Biochemist: An aspartate on a helix of our target, a DUF1798 family protein from Metabacillus, meets two arginines and a leucine of the starting nanobody.

The target is: MKKLEERIVYYSKQLLLYNDECLNRFMNGMKKEDVLFFEQVKPEFEAITEVARKWKEEAVNWVKEKKPKYIHELQIDSTIQNIEQIILQSFYKDTNKQRFTNLHHSVQYVLDSIISETEKSNKVNF

The nanobody is: QVQLQESGGGLVQAGGSLRLSCAASGSTFPFSRAGWYRQAPGKQREFVAISRKVFDKYAGSVKGRFTISRDNAKNTVYLQMNSLEPEDTAVYYCNVLDGNGGYWGQGTQVTVSA

Co-folded model of the target and the binder:
């Protein structure tokens, strides 16, 4: 269905860009202030997880309908968990660089794969 | 370790054009994402343009006037800025992701006079 593919690509692109910003923040982050949680962390976490919730709904349907070779329903669930960790760790940095970048790569792989699989099948005009 | 060097900024009259360049040095090739951000005095840094392999994205205020591009052979990212307006006055920063890190240049000043 073209509308399904348009929605999943839209949300996947949004999350992919958020994942990019989180990598930028982790590598180039400024000092944290306790007051920044309510002004920065909480609003961003809530906004991104709302997009992730909508993405999950579309992604589950897309996996069931298209049955892609390399993307499975378990990866959809793990991607949601990884996005939440990426947001939090980009601010607090309780993990080392290697662990953060592995998490970032895992999210990027799933999102890039969905976008690429959909673009191959559609040749969508923008 | 990736090092970014921006160039091409300067003073230009409204309606004019500039081309910004961002040359990368180090072991990164190709970039997973390249982008341009800008910061006007007293304002927060804001997104201008992003280029990824499958799609580009522009801020609404620059869409149709600015074009991001890259030359992978030269490890260089460009921002072609046409129909410049005084509101485009800012320090422009190059940002590059190679999947394992995020890197910023020192910025280049763009000033658009009425």
């Amino acid at each position: 269905m073209k509308k399904l593919e348009e929605r999943i690509v839209y949300y996947s692109k949004q999350l992919l860009l958020y994942n990019d910003e989180c990598l930028n923040r982790f590598m180039n982050g400024m000092k944290k202030e306790d007051v920044l949680f309510f002004e920065q962390v909480k609003p961003e976490f809530e906004a991104i997880t709302e997009v992730a919730r909508k993405w999950k709904e579309e992604a589950v349907n897309w996996v069931k309908e298209k049955k892609p070779k390399y993307i499975h329903e378990l990866q959809i669930d793990s991607t949601i968990q990884n996005i939440e960790q990426i947001i939090l760790q980009s601010f607090y940095k309780d993990t080392n660089k290697q662990r953060f970048t592995n998490l970032h790569h895992s999210v990027q792989y799933v999102l890039d794969s969905i976008i690429s699989e959909t673009e191959k099948s559609n040749k969508v005009n923008f | 370790q990736v090092q970014l060097q921006e160039s091409g900024g300067g003073l230009v009259q409204a309606g004019g054009s500039l081309r910004l360049s961002c040359a990368a040095s180090g072991s990164t090739f190709p970039f997973s994402r390249a982008g341009w951000y800008r910061q006007a005095p007293g304002k927060q840094r804001e997104f201008v343009a992003i280029s990824r392999k499958v799609f580009d994205k522009y801020a609404g205020s620059v869409k149709g006037r600015f074009t991001i591009s890259r030359d992978n052979a030269k490890n260089t990212v460009y921002l072609q800025m046409n129909s410049l307006e005084p509101e485009d006055t800012a320090v422009y920063y190059c940002n590059v992701l190679d999947g394992n890190g995020g890197y910023w240049g020192q910025g280049t000043q763009v000033t658009v006079s009425a």

How should I read their interface?

Structural biologist: All structures and binding outcomes here are computed, and none has been measured. Numbering runs sequentially along each chain, with no antibody scheme. Your aspartate is target D20, which pairs with binder R33 in CDR1 and R52 in CDR2. Nearby, target L16, L17 and L23 offer hydrophobic surface.

Biochemist: Call the best design so far the parent. In the first trial, is the L97I variant a stronger binder?

Structural biologist: No, it is predicted to be far weaker. Binder L97 in CDR3 rests against target D20 and L23, and with isoleucine no reliable binding arrangement emerges. Branching closer to the backbone may fit poorly in this parent.

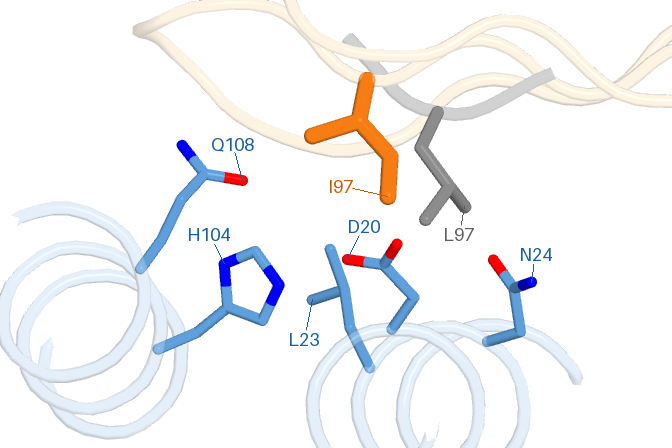
L97I near target D20, L23 and N24, with the old side chain gray, the new one orange and target residues blue. Each close-up shows one of several predicted models, with close polar atoms joined by dashes; the text goes by what most predictions agree on, which may be fewer bonds.

Biochemist: Is F55Y+G99L+G102L good or bad news for binding?

Structural biologist: Bad: predicted binding suffers greatly. Binder F55 in CDR2 covers target K13, L16 and L17. In CDR3, G99 grazes target T101 and the G102 backbone hydrogen-bonds to target N28. The variant has no dependable placement. A buried hydroxyl or bulk replacing either glycine could be responsible.

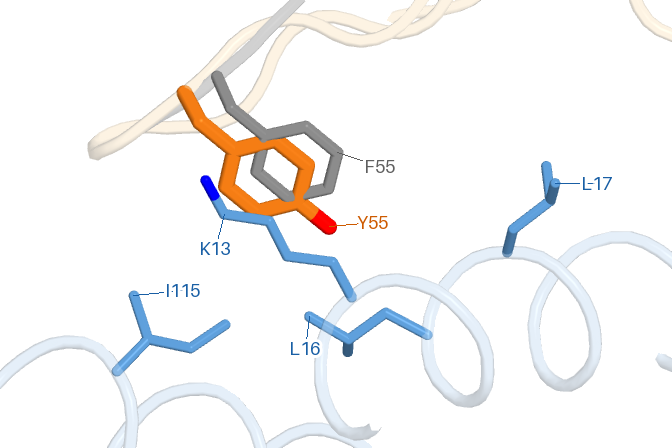
F55Y beside target K13, L16, L17 and I115.

Biochemist: Would G99T alone make a stronger or a weaker candidate?

Structural biologist: Much weaker, the prediction suggests, with no convincing complex. Glycine's faint contact with target T101 hardly explains that. Perhaps CDR3 needs its backbone flexibility.

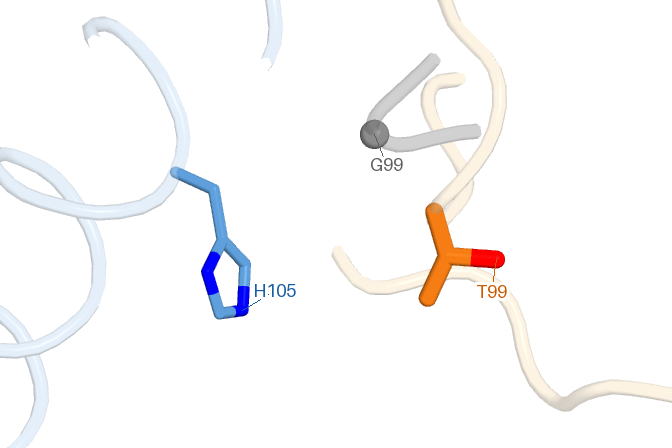
G99T with target H105.

Biochemist: Would S32N+N95Y+L97V outcompete the parent?

Structural biologist: No, it is expected to lose by a wide margin. In the parent, S32 in CDR1 brushes target Q108, N95 in CDR3 hydrogen-bonds to target N24, and L97 meets target D20 and L23. The variant cannot be placed reliably. Tyrosine might crowd a polar contact while valine shortens a hydrophobic one, but their effects are not separated.

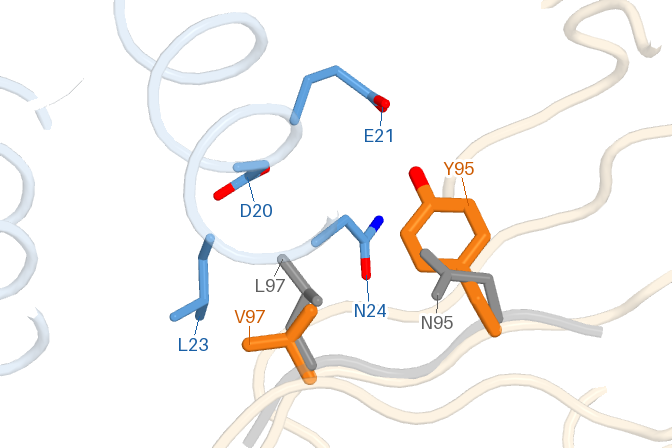
N95Y+L97V laid onto the parent's pose, with target D20, E21, L23 and N24.

Biochemist: What is your best estimate for L97Y: does it strengthen, weaken or preserve binding?

Structural biologist: It weakens it sharply, by this estimate. Leucine's packing against target D20 and L23 gives way to an uncertain complex, possibly because the ring is too large for that spot.

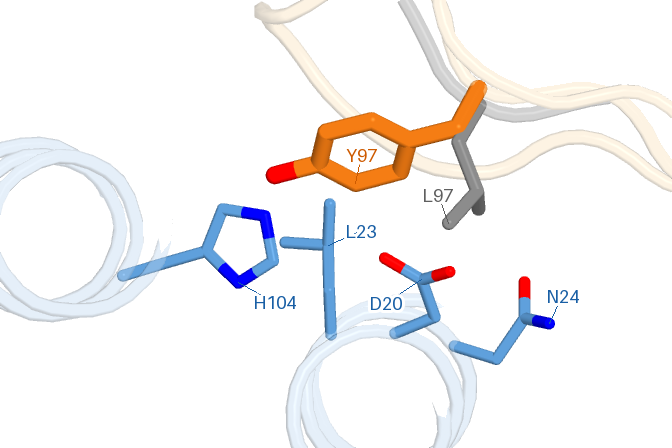
L97Y laid onto the parent's pose, with target D20, L23, N24 and H104.

Biochemist: Is V54Y+L97I+N100H a stronger binder?

Structural biologist: Yes, it is predicted to be stronger, and it becomes the parent. In CDR2, V54 touches only target I115, whereas Y54 also reaches target S116 and E119 and hydrogen-bonds to that serine. Binder I97 keeps leucine's contacts, and H100 in CDR3, like the asparagine, only skims target M27, K97 and T101. Tyrosine's reach is a plausible benefit, though it is not isolated. Notice that L97I, so costly alone, is tolerated in this company.

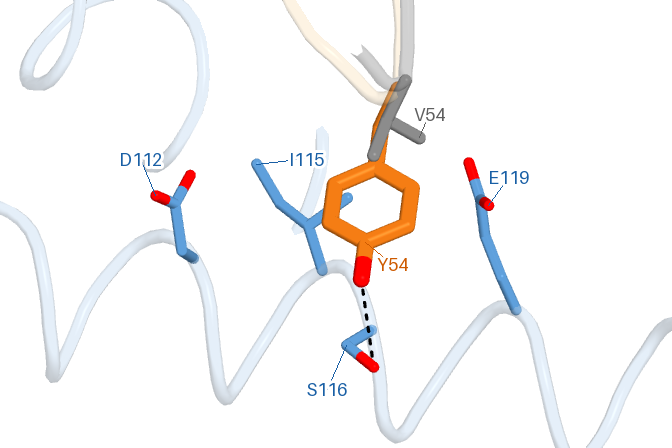
V54Y with target D112, I115, S116 and E119.

Biochemist: What is the news for binding with Y103W?

Structural biologist: Neutral: predicted binding is about the same, so the parent stays. Binder Y103 in CDR3 makes no lasting contact, and tryptophan merely grazes target N24 and N28, probably burying little extra surface.

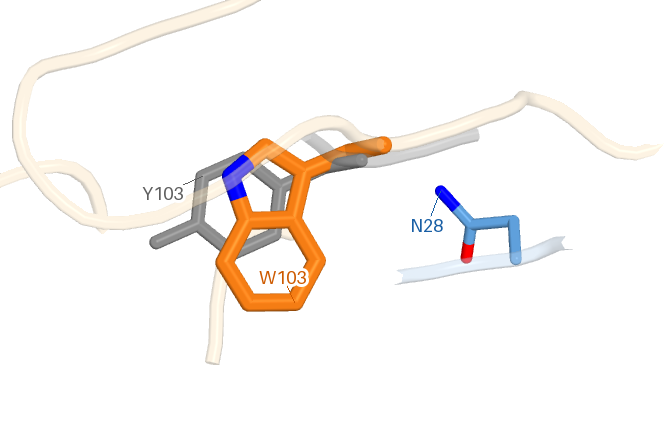
Y103W with target N28.

Biochemist: Would K57D make a stronger or a weaker candidate?

Structural biologist: Weaker, as modelled. Binder K57 in CDR2 lies against target L17, while the shorter aspartate scarcely reaches target K13 or L17. Framework F47 replaces binder I50 against that leucine, R52 gains a hydrogen bond to the target L16 backbone, and Y54 meets target D112. However, binder R33 and Y37 both lose their polar links to target E21, which may outweigh those gains.

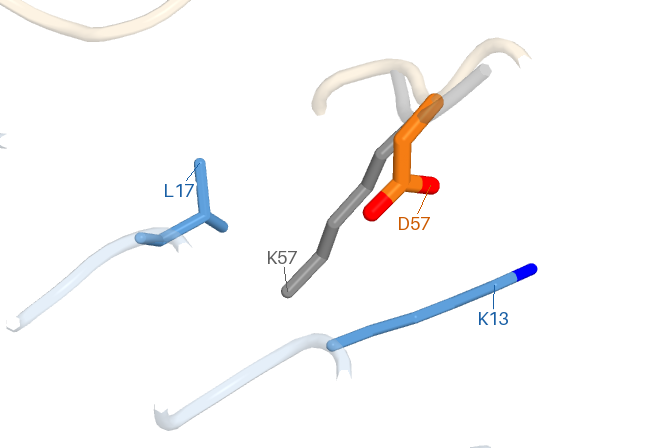
K57D with target K13 and L17, the old binder laid onto the new pose.

Biochemist: Would S32R+F55I+Y103W outcompete the parent?

Structural biologist: No, it is expected to lose. Binder R32 reaches further than serine, forming a salt bridge with target D20 and hydrogen bonds to target H104 and Q108. Binder I55 keeps phenylalanine's partners, and W103 just brushes target N28. Meanwhile, binder Y54 trades target S116 for a backbone hydrogen bond to target K13, and binder I97 leaves target L23. New polar contacts need not add up to a better interface.

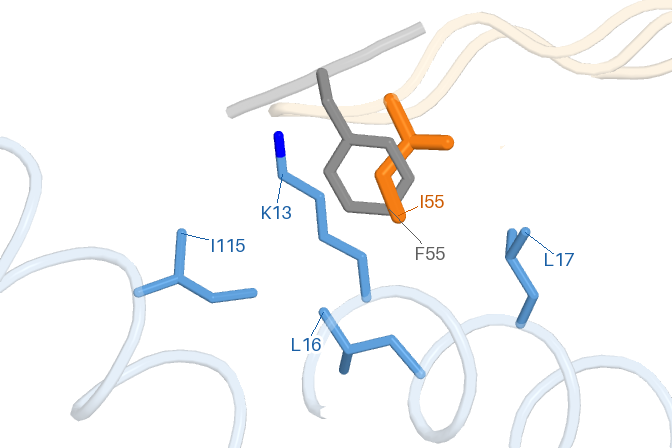
F55I, within the triple edit, with target K13, L16, L17 and I115.

Biochemist: And your estimate for F55I alone?

Structural biologist: It weakens binding, by this estimate. Isoleucine still touches target K13, L16 and L17, but binder Y54 again swaps its hydrogen bond from target S116 to K13, and binder K57 leaves target L17. The broad phenyl ring may seat CDR2 better.

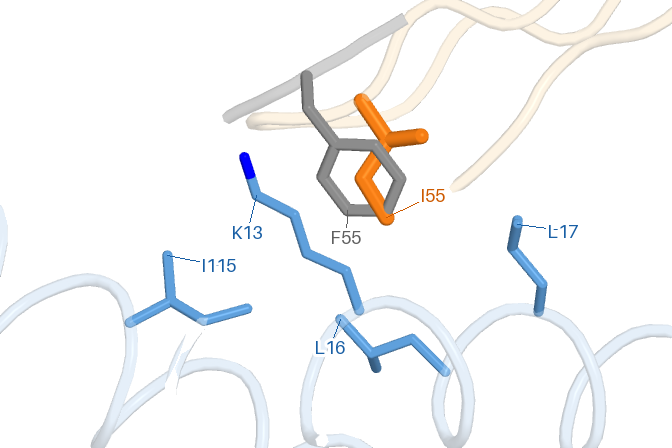
F55I alone, with target K13, L16, L17 and I115.

Biochemist: Is S32R+K57D+Y103W worth pursuing?

Structural biologist: No, it is predicted to bind worse. Binder R32 now rests on target H105, D57 grazes target K13, and W103 has no stable partner. The rearrangement seen with K57D alone recurs, including both lost links to target E21, and the other edits apparently cannot compensate.

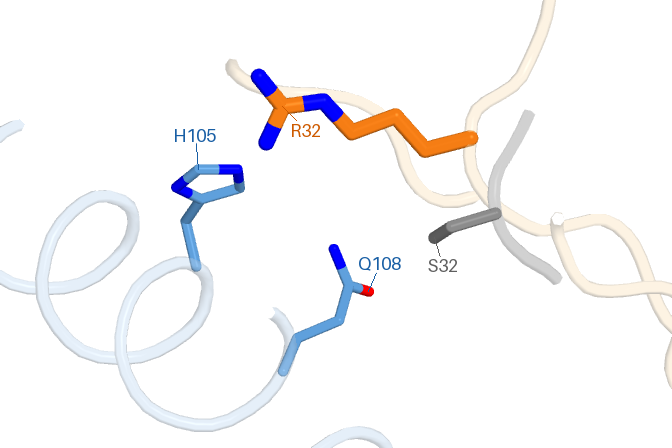
S32R with target H105 and Q108.

Biochemist: Is the R52Y variant a stronger binder?

Structural biologist: No, it is computed to be far weaker. Binder R52 forms salt bridges with target D20 and D112, hydrogen-bonds to target Q108 and leans on target L16. Tyrosine yields no trustworthy complex, plausibly because a neutral ring cannot replace a positive charge between two carboxylates.

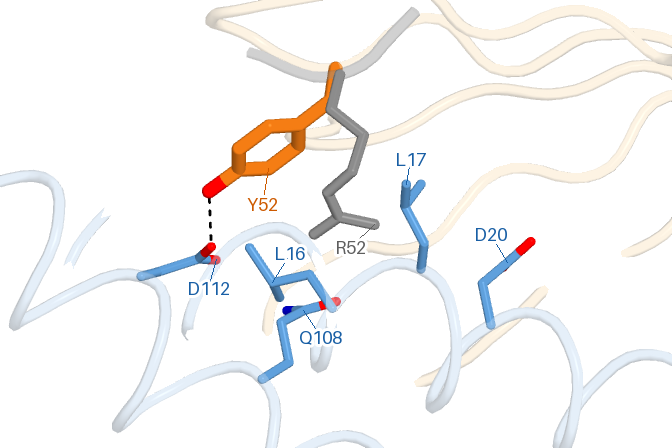
R52Y with target L16, D20, Q108 and D112.

Biochemist: Is R33H good or bad news?

Structural biologist: Good: predicted binding rises, and this becomes the parent. Binder R33 forms salt bridges with target D20 and E21, whereas H33 sits against D20 and hydrogen-bonds to it. Framework Y37 also releases target E21, while binder Y54 gains target D112. A compact hydrogen-bonding ring may suit an aspartate that already has binder R52 as its charged partner.

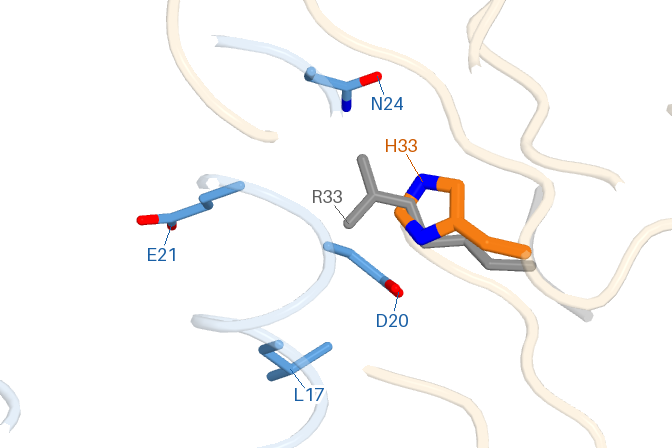
R33H with target L17, D20, E21 and N24.

Biochemist: Would S32R+F55I+K57D make a stronger or a weaker candidate?

Structural biologist: Far weaker, the prediction suggests. In this parent, S32 hydrogen-bonds to target Q108, F55 covers target K13, L16 and L17, and K57 shares that last leucine. Changing all three leaves no reliable arrangement, so the contacts cannot identify a culprit.

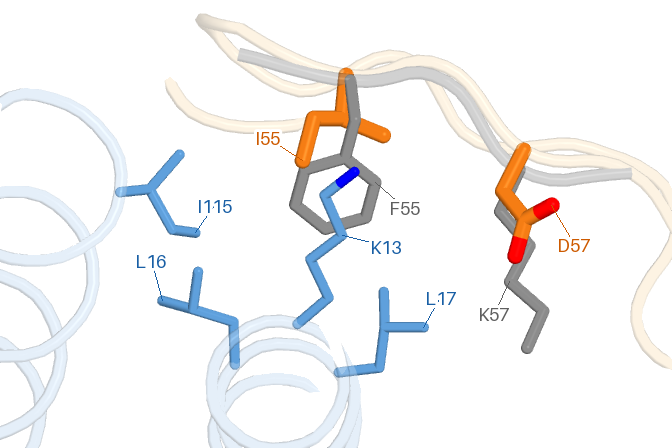
F55I+K57D laid onto the parent's pose, with target K13, L16, L17 and I115.

Biochemist: Would K57D alone outcompete this parent?

Structural biologist: Yes, it is expected to, and it is carried forward. Binder position 57 moves from target L17 to target K13, whose positive charge may suit aspartate. Binder F47 again replaces I50 against the leucine. Binder R52 gains the hydrogen bond to the target L16 backbone while giving up target Q108 and D112. Why the reversal? With binder H33, the links to target E21 are already gone, so this shift may no longer carry its earlier cost.

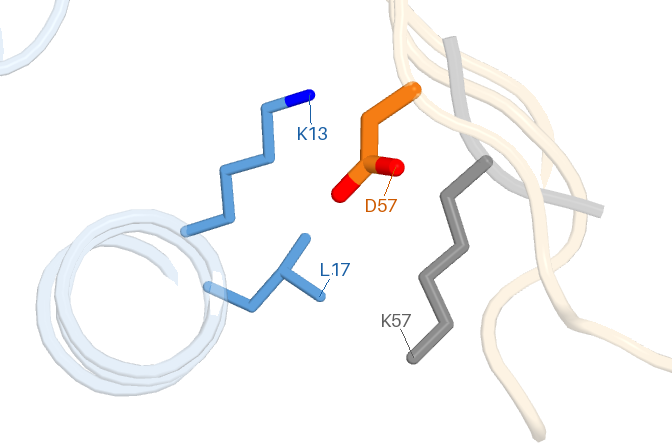
K57D with target K13 and L17.

Biochemist: Does G101D strengthen, weaken or preserve binding?

Structural biologist: It weakens it greatly, by this estimate. Binder G101 in CDR3 lightly touches target L23 and M27, and the aspartate variant finds no clear placement. A charge beside those nonpolar residues, or lost loop flexibility, could explain it.

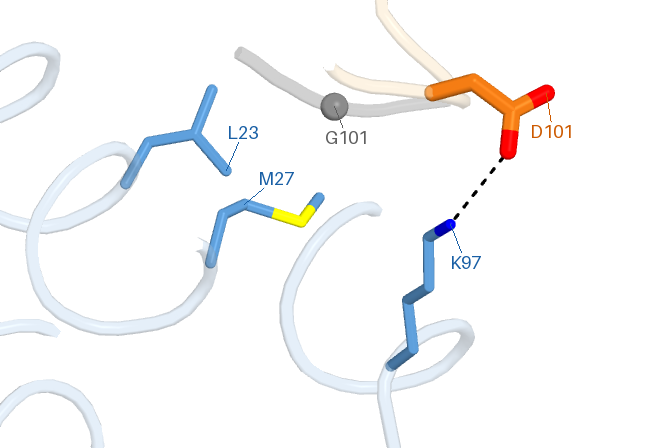
G101D with target L23, M27 and K97.

Biochemist: Is R52S+Y54F+N95D worth pursuing?

Structural biologist: No, it is predicted to bind far worse, with no dependable complex. In the parent, R52 holds target L16 and D20, N95 hydrogen-bonds to target N24, and Y54 now only grazes target D112. Losing arginine is a reasonable suspect given R52Y, but this trial does not isolate it.

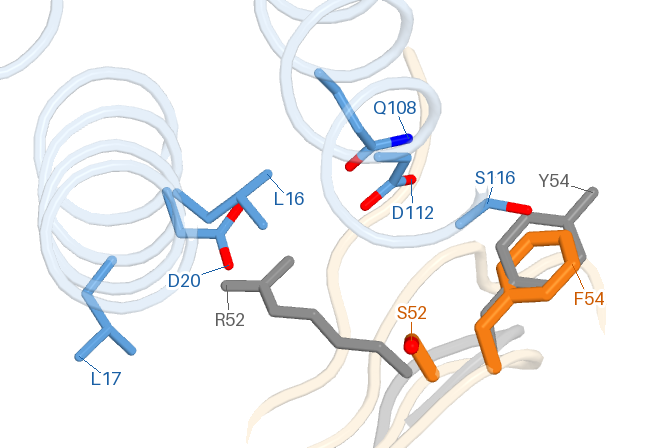
R52S+Y54F laid onto the parent's pose, with target L16, D20, D112 and S116.

Biochemist: Is the F55H variant a stronger binder?

Structural biologist: No, it is modelled as much weaker. Here binder F55 nestles against target K13, L16 and I115. Histidine keeps I115 but turns to hydrogen-bond with target D112 and S116. Binder H33 and I97 stop packing against target D20, and R52 loses its bond to the target L16 backbone. New contacts from binder H33, I50 and Y54 seem insufficient to make up for that. The polar ring probably suits the hydrophobic patch poorly.

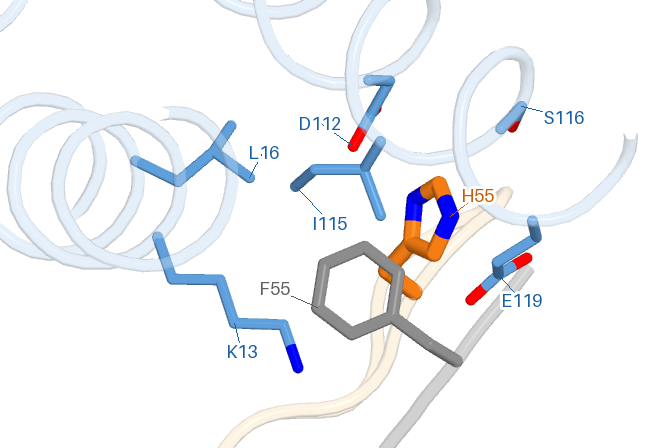
F55H with target K13, L16, D112, I115 and S116.

Biochemist: Which design is best overall?

Structural biologist: The one carrying R33H+V54Y+K57D+L97I+N100H, which has a confidently modelled interface and is predicted to bind far better than the start.

Its sequence is: QVQLQESGGGLVQAGGSLRLSCAASGSTFPFSHAGWYRQAPGKQREFVAISRKYFDDYAGSVKGRFTISRDNAKNTVYLQMNSLEPEDTAVYYCNVIDGHGGYWGQGTQVTVSA

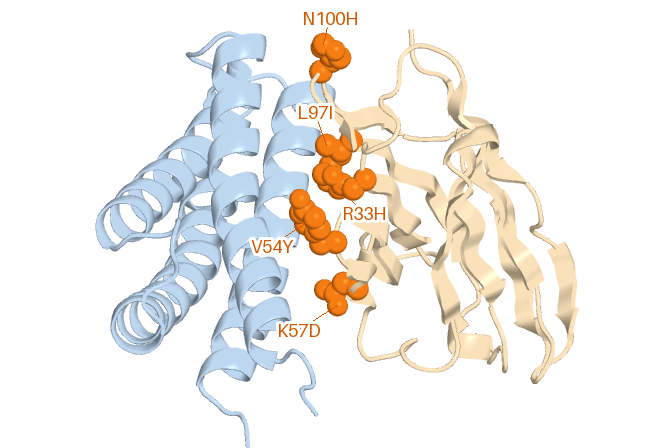
The whole final complex, with the target pale blue, the binder pale orange and side chains that differ from the start as orange spheres.

Biochemist: So what does this target want from a binder?

Structural biologist: The predictions favor surrounding target D20 with a charged arginine at binder position 52, a compact hydrogen-bonding histidine at 33, and an aliphatic residue at 97 that also reaches target L23. They favor a nonpolar aromatic ring at 55 against target K13, L16 and I115, and aspartate at 57 beside target K13 once H33 is present. Binder F47 covers target L17, while binder N95 and W104 engage target N24. Binder Y54, I97 and H100 are supported only as a set.

They argue against replacing binder R52, putting isoleucine or histidine at 55, placing tyrosine at 97, or adding side chains to the CDR3 glycines at 99 and 101. They also favor judging each edit in its own parent, since the same substitution can hurt one design and help another.